# Designing a minibinder against a DUF4188 domain-containing protein

Target, a DUF4188 domain-containing protein from a Chloroflexota bacterium: MGEDAMTERVKGLVVADGANEFDGLVALVEAAWRWPGLRREMRAAQGYVSHRLWYSFPTTVGIFSWWEDEASAYRFAHLPAHLEFWEWATRPGHTRGGWLAFYAFAHGGPLWGNGVRKQVLDFGRFTHQPDGAPPKGTPAQRRSGARPS

Starting design, a 94-residue minibinder: DDDDNEIFYFDDDDDDDDDDDDDDEEKRFQKFFFKIIKFLLEHIRKEVKKGNITKSERKSIAKGFIKALKKMPPNFKNKDQLKSLLKELYKILL

Co-folded model of the target and the binder:
């Protein structure tokens, strides 16, 4: 009963999950100065759904972002602020490393207590997908010439 | 496996509200980020007290931090938060 309601959630959603370990306090601060422009581009990008930043001591900052499909996430990754951030982040002395992963959204589980207030993605806002065909996209992965590292 | 590997999420109870005001969300992000910076500065201060950071290293950290703060974009300006960060930095240098 509750499981059926949760499995009627959105198909085709993609999570872009990634993090950088910044090379010290100074690099972390400079990354923070770049975030407002990056956030504006991300929220304005077609297919954006929501995002959540996370932090791990001492200088690791990551982001979960939800997109309507993989193409939307890919397009955001190639917008100017994201490309400028990438160029800055990969200069020597700015990050020790990082990673990026893409996940296909399978379904949401039950919510209870005040879990709704803490969810970035409110499952109740999404309608059941009406057809049985999977959305195109998430693992229609062409071999990229660059792997995340 | 480190006790310092705690993960902090953006503590924002308003991101699902009907009144999604971009200025309010940016203010909450700035508050979150200033908390992180203060946390790191407090950690550095403890390492100075332990003798793990030399006087030269303290100067280098302070110079780099001030240089980064000069690059602060206009929409980040919050004079009370900046003042608070500079006070914490001053404690490290002394």
């Amino acid at each position: 009963m509750g499981e059926d309601a949760m499995t009627e959630r959105v198909k085709g959603l993609v999570v872009a999950d990634g993090a950088n370990e910044f090379d010290g306090l100074v690099a972390l601060v400079e990354a923070a100065w770049r975030w407002p422009g990056l956030r504006r581009e991300m929220r304005a990008a077609q297919g954006y759904v929501s995002h959540r930043l996370w932090y791990s001591f001492p200088t690791t900052v990551g982001i979960f972002s939800w997109w309507e499909d993989e193409a939307s996430a890919y397009r955001f990754a190639h917008l100017p602020a994201h490309l400028e951030f990438w160029e800055w982040a990969t200069r020597p002395g700015h990050t020790r490393g990082g990673w990026l992963a893409f996940y296909a959204f399978a379904h949401g589980g039950p919510l209870w207590g005040n879990g709704v207030r803490k969810q970035v993605l409110d499952f109740g806002r999404f309608t059941h997908q009406p057809d049985g065909a999977p959305p195109k996209g998430t693992p229609a992965q062409r071999r990229s010439g660059a792997r995340p590292s | 496996d480190d006790d310092d590997n705690e993960i902090f999420y953006f503590d924002d109870d308003d991101d699902d509200d009907d009144d999604d005001d971009d200025d309010d969300e940016e203010k909450r992000f700035q508050k979150f980020f200033f908390k992180i910076i203060k946390f790191l500065l407090e950690h550095i201060r403890k390492e100075v007290k332990k003798g793990n950071i030399t006087k030269s290293e303290r100067k280098s950290i302070a110079k780099g931090f001030i240089k980064a703060l000069k690059k602060m974009p206009p929409n980040f300006k919050n004079k009370d938060q900046l003042k608070s960060l500079l006070k914490e930095l001053y404690k490290i240098l002394l």

The site combines a helical face of the target, including Leu25, Val29, Ala32 and Trp33, with a strand running through Leu53 and Tyr55 toward Phe57. The binder pairs a short strand with the target's and lays its first two helices against these hydrophobic residues, while its acidic residues reach the target's Arg39, Arg40 and Arg43.

All structures and binding effects here are computed, and none is measured. Each candidate adds mutations to the best design so far and is compared with it.

## Glu6Tyr/Asp22Gly/Pro73Trp

Glu6Tyr/Asp22Gly/Pro73Trp gives a large predicted loss, with no reliable placement on the target. All three are binder loop positions: Glu6 only grazes the target, Asp22 forms salt bridges with target Arg39 and Arg43, and Pro73 rests on target Trp33. Lost charge pairing or an altered loop could be responsible, but the effects cannot be separated.

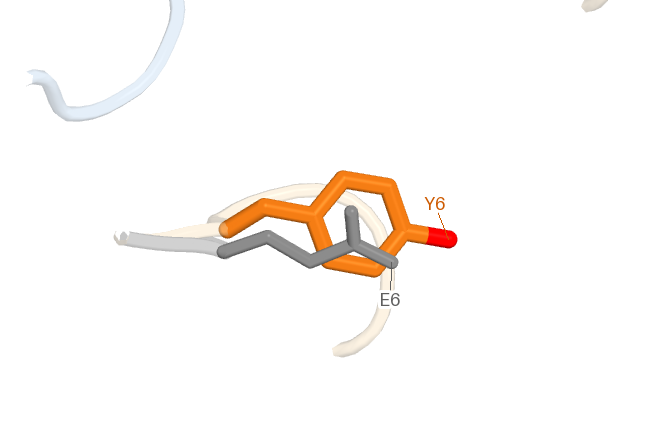
Glu6Tyr, with the old side chain gray and the new one orange; target residues, blue in these close-ups, are too distant to appear. Only one of the repeated predictions is pictured each time, with dashes for its possible hydrogen bonds; the description keeps to bonds found in a majority of the models.

## Ile36Leu/Leu40Ile/Glu88Leu

With Ile36Leu/Leu40Ile/Glu88Leu, predicted affinity decreases sharply. In the binder's first helix, position 36 stays on target Tyr55, while position 40 trades target Leu25, Phe57 and Pro58 for Leu28 and Tyr55 as the binder shifts. Position 88 has no lasting contact either way. Leucine and isoleucine branch differently, so shape may matter here as well as hydrophobicity.

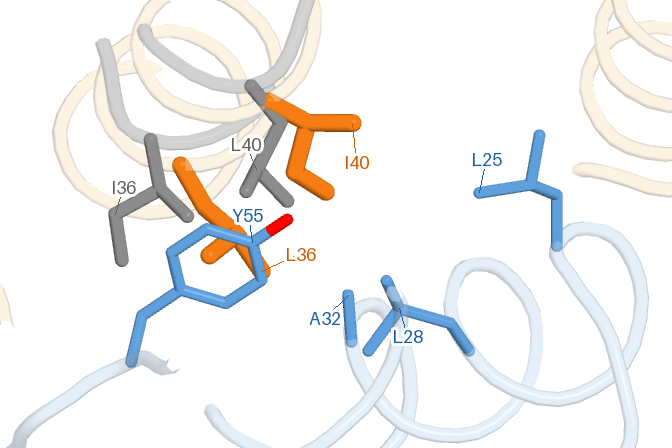
Leu40Ile and Ile36Leu with target Leu25, Leu28, Ala32 and Tyr55.

## Phe8Tyr/Ile44Met

Phe8Tyr/Ile44Met is predicted to bind better and becomes the best design so far. Binder Tyr8 keeps the backbone hydrogen bonding and packing with target Tyr55. In the first helix, Ile44 only brushes target Leu25, whereas the longer, flexible Met44 lies against Phe57. The binder also resettles, its Asp11 gaining a salt bridge with target Arg52. Neither mutation can take sole credit.

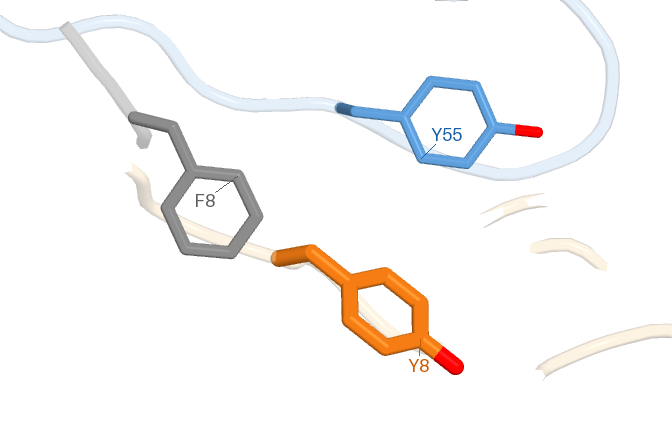
Phe8Tyr beside target Tyr55.

## Tyr8Arg/Asp14Ser/Phe33Ile

Tyr8Arg/Asp14Ser/Phe33Ile is inferior by the score. Binder Arg8 loses the pairing with target Tyr55, Ser14 gives up the loop's salt bridge and hydrogen bond to target Arg39, and Ile33 keeps target Ala32 but loses Val29. The backbone link from binder Phe10 to target Leu53 also goes, suggesting that loosened strand pairing contributes.

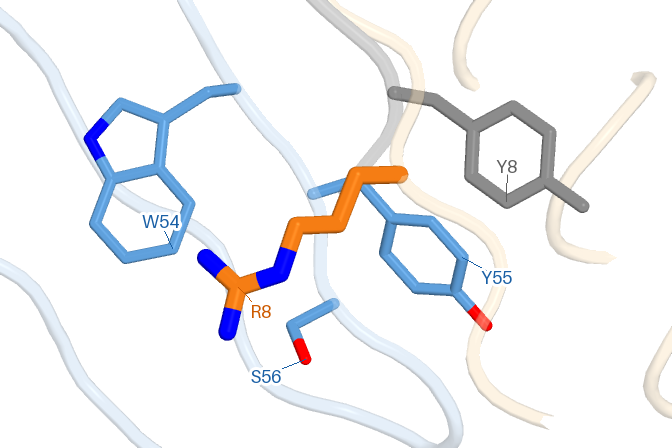
Tyr8Arg with target Trp54, Tyr55 and Ser56.

## Asp4Glu

Asp4Glu leaves predicted affinity about the same and is not kept. This binder loop position now has no stable contact with the target, and lengthening its acidic side chain creates none.

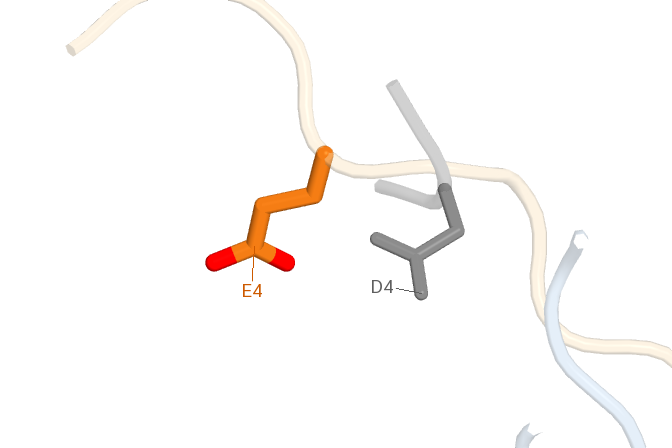
Asp4Glu, with no target residue near enough to draw.

## Glu25Gln

Glu25Gln is level by the score, so Glu25 stays. In the binder's first helix, the glutamate touches target Pro36 and forms a salt bridge with Arg40. Glutamine loses the bridge but stays on Pro36, packs against target Trp33 and hydrogen-bonds to its backbone. One polar interaction appears to substitute for another.

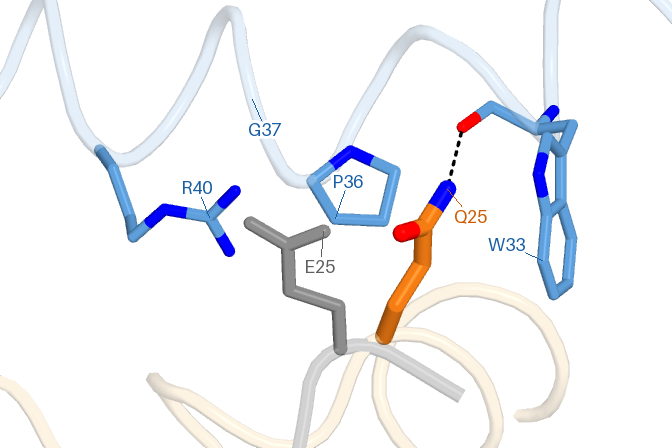
Glu25Gln with target Trp33, Pro36, Gly37 and Arg40.

## Phe33Ser

Phe33Ser is predicted to bind much worse, and no dependable pose emerges. Binder Phe33 extends from the first helix to cover target Val29 and Ala32, which a small polar serine cannot do. As the only mutation, it gives direct evidence that this ring is an anchor.

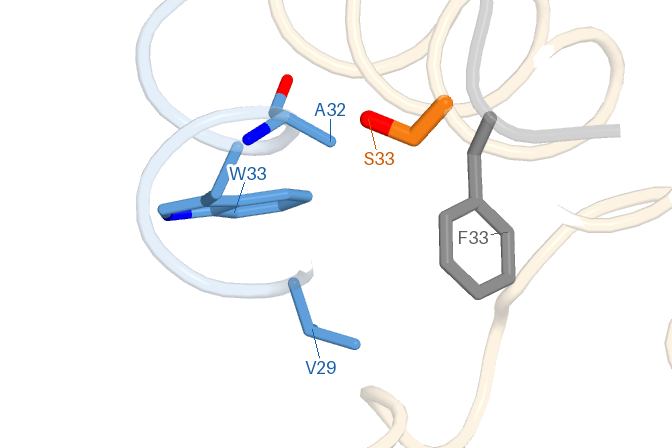
Phe33Ser laid onto the earlier pose, with target Val29, Ala32 and Trp33.

## Arg28Asn

Predicted affinity decreases with Arg28Asn. Binder Arg28 lies against target Pro36 and Arg39, bringing like charges together. Asparagine keeps the packing and adds a hydrogen bond to Arg39, so the local contacts do not explain the loss. The cost may lie elsewhere: binder Asp13 loses its salt bridge with target Arg43, and Asp14 its hydrogen bond to Arg39.

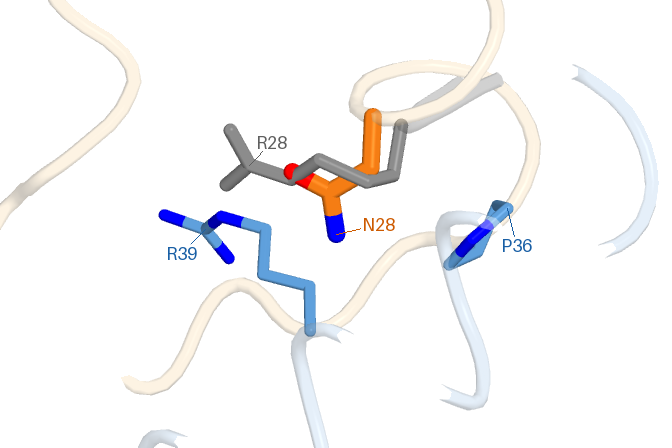
Arg28Asn beside target Pro36 and Arg39.

## Ile36Leu/Ile61Ala

Ile36Leu/Ile61Ala brings a large predicted loss and cannot be placed with confidence. Binder Ile36 sits against target Tyr55 and Val61, while Ile61, in the binder's second helix, barely reaches the target. Alanine might weaken the binder's own core. Ile36Leu has now appeared in two poor candidates, though never alone.

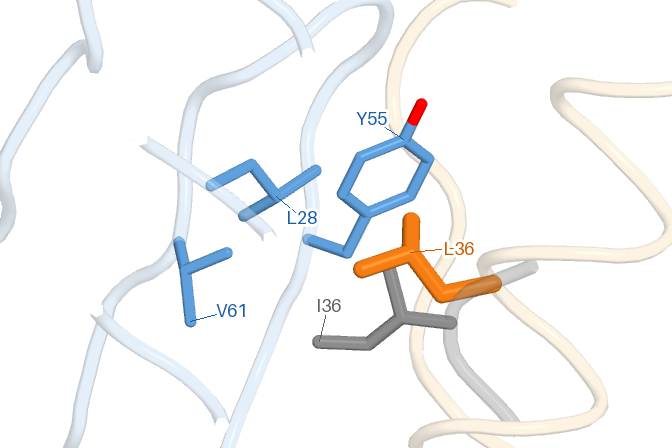
Ile36Leu with target Leu28, Tyr55 and Val61.

## Glu25Leu

Glu25Leu is predicted to bind worse. Binder Leu25 leaves target Pro36 and Arg40 for Arg39, and the binder shifts, breaking the salt bridge from its Asp11 to target Arg52. Since glutamine is tolerated, this position seems to need a polar group more than a negative charge.

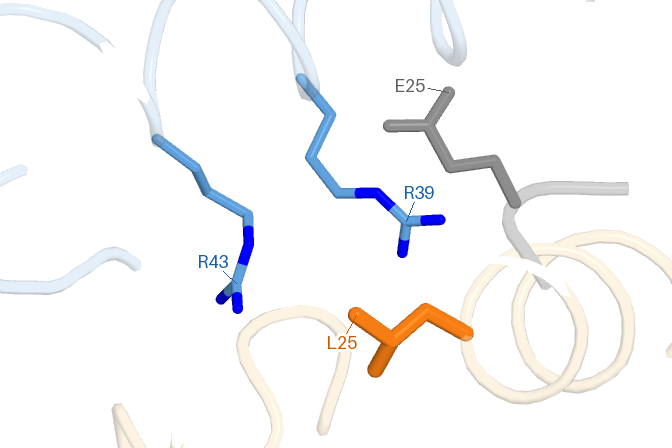
Glu25Leu with target Arg39 and Arg43.

## Ile7Tyr/Arg28Phe/Met72Thr

Ile7Tyr/Arg28Phe/Met72Thr is far inferior by the score. Binder position 7 moves from target Trp54 to Ser56, position 28 leaves target Pro36 and Arg39 for Leu53, and Thr72 meets target Trp33, where methionine only skimmed Val29. Binder Phe10 loses its packing on Leu53 and Asp11 its salt bridge, so the new rings may be disturbing the strand region.

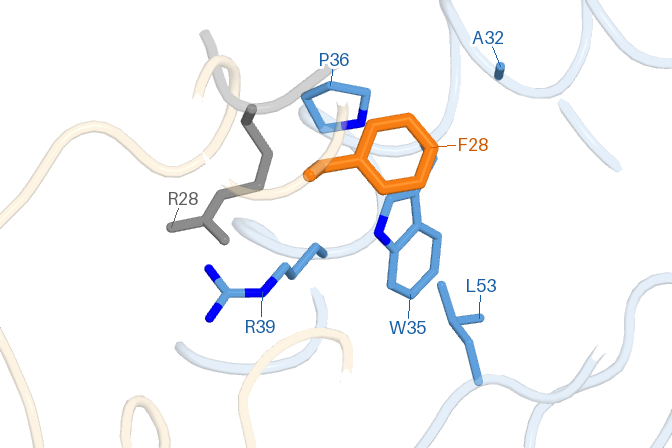
Arg28Phe with target Ala32, Trp35, Pro36, Arg39 and Leu53.

## Asp15Asn

Asp15Asn makes little predicted difference and is set aside. The binder loop loses a salt bridge with target Arg43 and gains no steady contact in return. In so acidic a loop, neighboring aspartates may compensate.

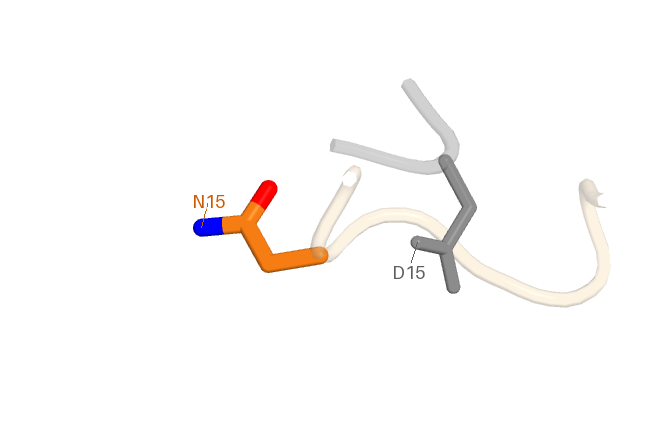
Asp15Asn, with no target residue close enough to show.

## Ala68Val

With Ala68Val, predicted affinity holds steady, and alanine remains. This position in the binder's second helix keeps target Leu25 and exchanges Val26 for Val29. Either small nonpolar side chain seems to suit the patch.

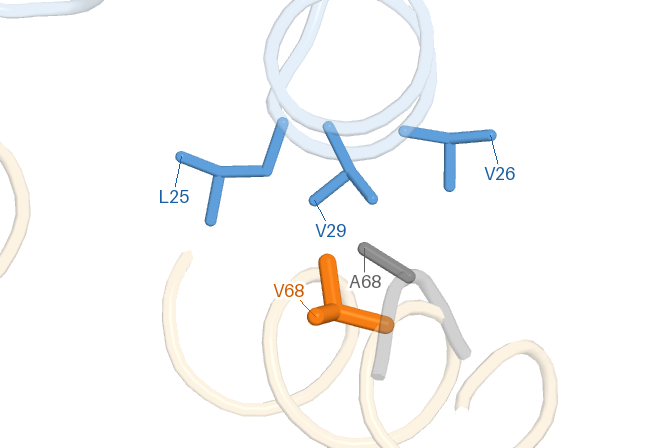
Ala68Val against target Leu25, Val26 and Val29.

## Phe10Met/Phe32Val/Gly51Arg

Phe10Met/Phe32Val/Gly51Arg gives a predicted gain and is carried forward. Binder Met10 keeps the pairing and packing with target Leu53 but releases Trp54. Phe32 lay among target Ala32, Trp35, Leu53 and Val61, whereas Val32 meets Pro36 and Arg39. Arg51 reaches target Phe57, where glycine had no lasting contact.

Smaller side chains may let the first helix seat differently: binder Phe33 gains target Trp33, Ile36 gains Trp35, and Arg28 is no longer close to the like charge of target Arg39. The gain belongs to the combination.

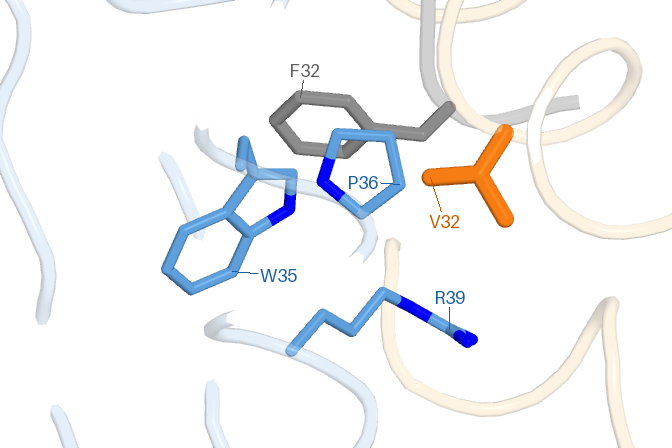
Phe32Val with target Trp35, Pro36 and Arg39.

## Ile37Val/Ile61Leu

Ile37Val/Ile61Leu is predicted to bind about equally well and is not adopted. The shorter binder Val37 loses target Val29, while Leu61 stays on target Leu25. Binder Phe33 picks up Val29, perhaps making up the difference.

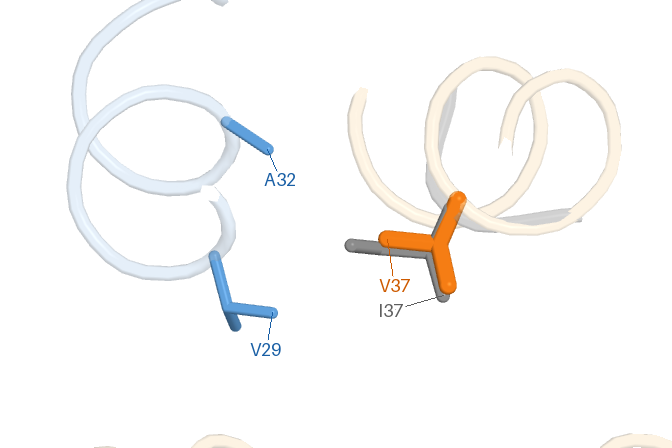
Ile37Val with target Val29 and Ala32.

## Leu40Gln/Lys67Leu

Predicted affinity decreases steeply with Leu40Gln/Lys67Leu. Binder Gln40 hydrogen-bonds to target Tyr55 and the Pro58 backbone but loses leucine's packing on Leu28, and position 67 retains only a light touch on target Val26. The binder shifts, returning its Arg28 to target Arg39. Burying a polar amide may cost more than its hydrogen bonds repay, although Leu40Gln is not tested alone.

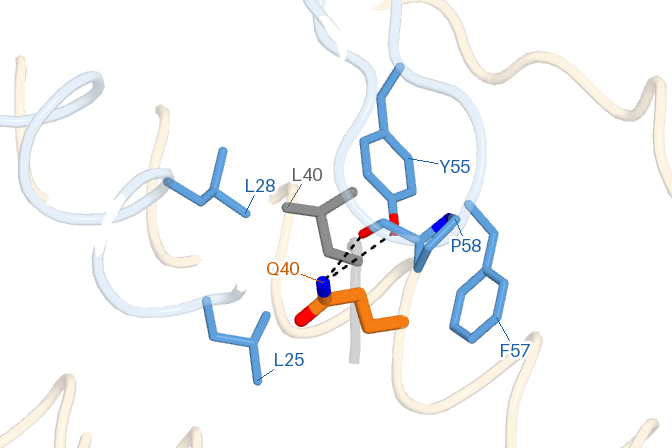
Leu40Gln with target Leu25, Leu28, Tyr55, Phe57 and Pro58.

## Asn5Ser

Asn5Ser produces no clear predicted change, so asparagine stays. This binder loop position goes from no stable contact to just brushing target Ser56 and Phe57, apparently too little to matter.

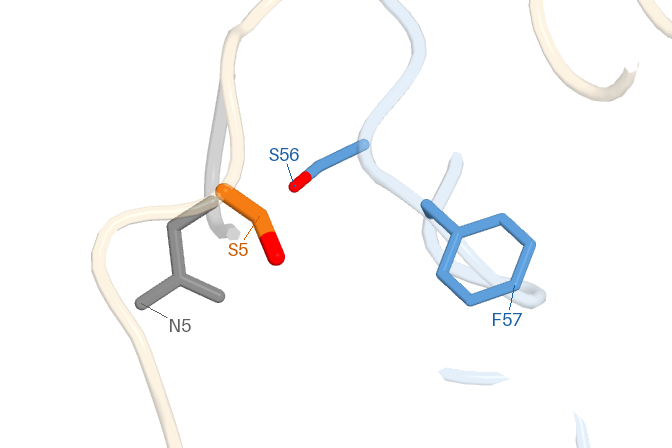
Asn5Ser near target Ser56 and Phe57.

## Gly64Gln

Predicted affinity increases with Gly64Gln, which is kept. Glycine in the binder's second helix hardly touches target Leu25 and Val26. Glutamine packs against Leu25 and hydrogen-bonds to its backbone, and it also favors a helix more than glycine does. This single mutation earns the gain, plausibly through both effects.

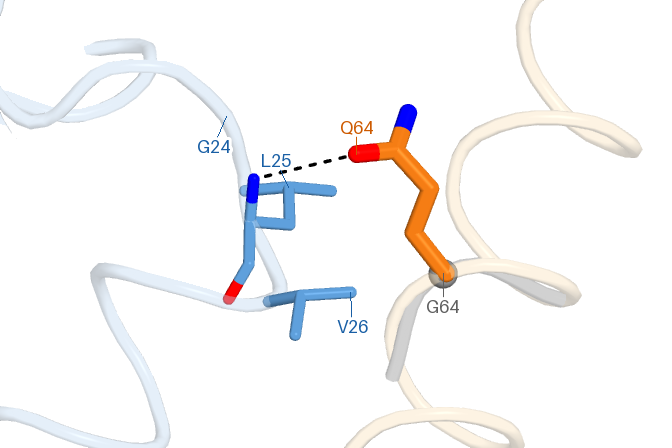
Gly64Gln with target Gly24, Leu25 and Val26.

## The best design

The best design carries Phe8Tyr/Phe10Met/Phe32Val/Ile44Met/Gly51Arg/Gly64Gln. It is predicted to bind far better than the start, with a confidently modelled interface.

Final sequence: DDDDNEIYYMDDDDDDDDDDDDDDEEKRFQKVFFKIIKFLLEHMRKEVKKRNITKSERKSIAKQFIKALKKMPPNFKNKDQLKSLLKELYKILL

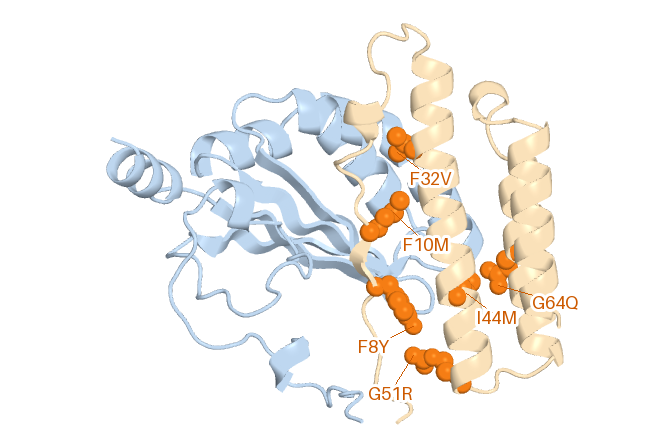
The final complex, with the target pale blue, the binder pale orange and the changed side chains as orange spheres.

## What this target wants from a binder

The predictions favor a binder strand paired with target Leu53 and Tyr55, with an aromatic residue at binder position 8 and a hydrophobic one at 10. Beside it, they favor nonpolar cover for the target's helical face. Binder Phe33, on target Val29, Ala32 and Trp33, has the clearest support; keeping Ile36 and Leu40 is suggested only by combined mutations.

At the edge, the predictions favor Gln64 against target Leu25. Binder Met44 and Arg51 on target Phe57, and the smaller Val32, also belong to favorable combinations. Near the target's arginines, the models prefer an acidic binder loop, a polar residue at binder position 25, and arginine over asparagine at 28, though individual salt bridges can be dispensable.

The changes to avoid are a small polar residue at binder position 33, leucine at 25 and, less certainly, arginine at 8 or glutamine at 40. A new hydrogen bond is no guarantee of a predicted gain, particularly when the surrounding contacts loosen.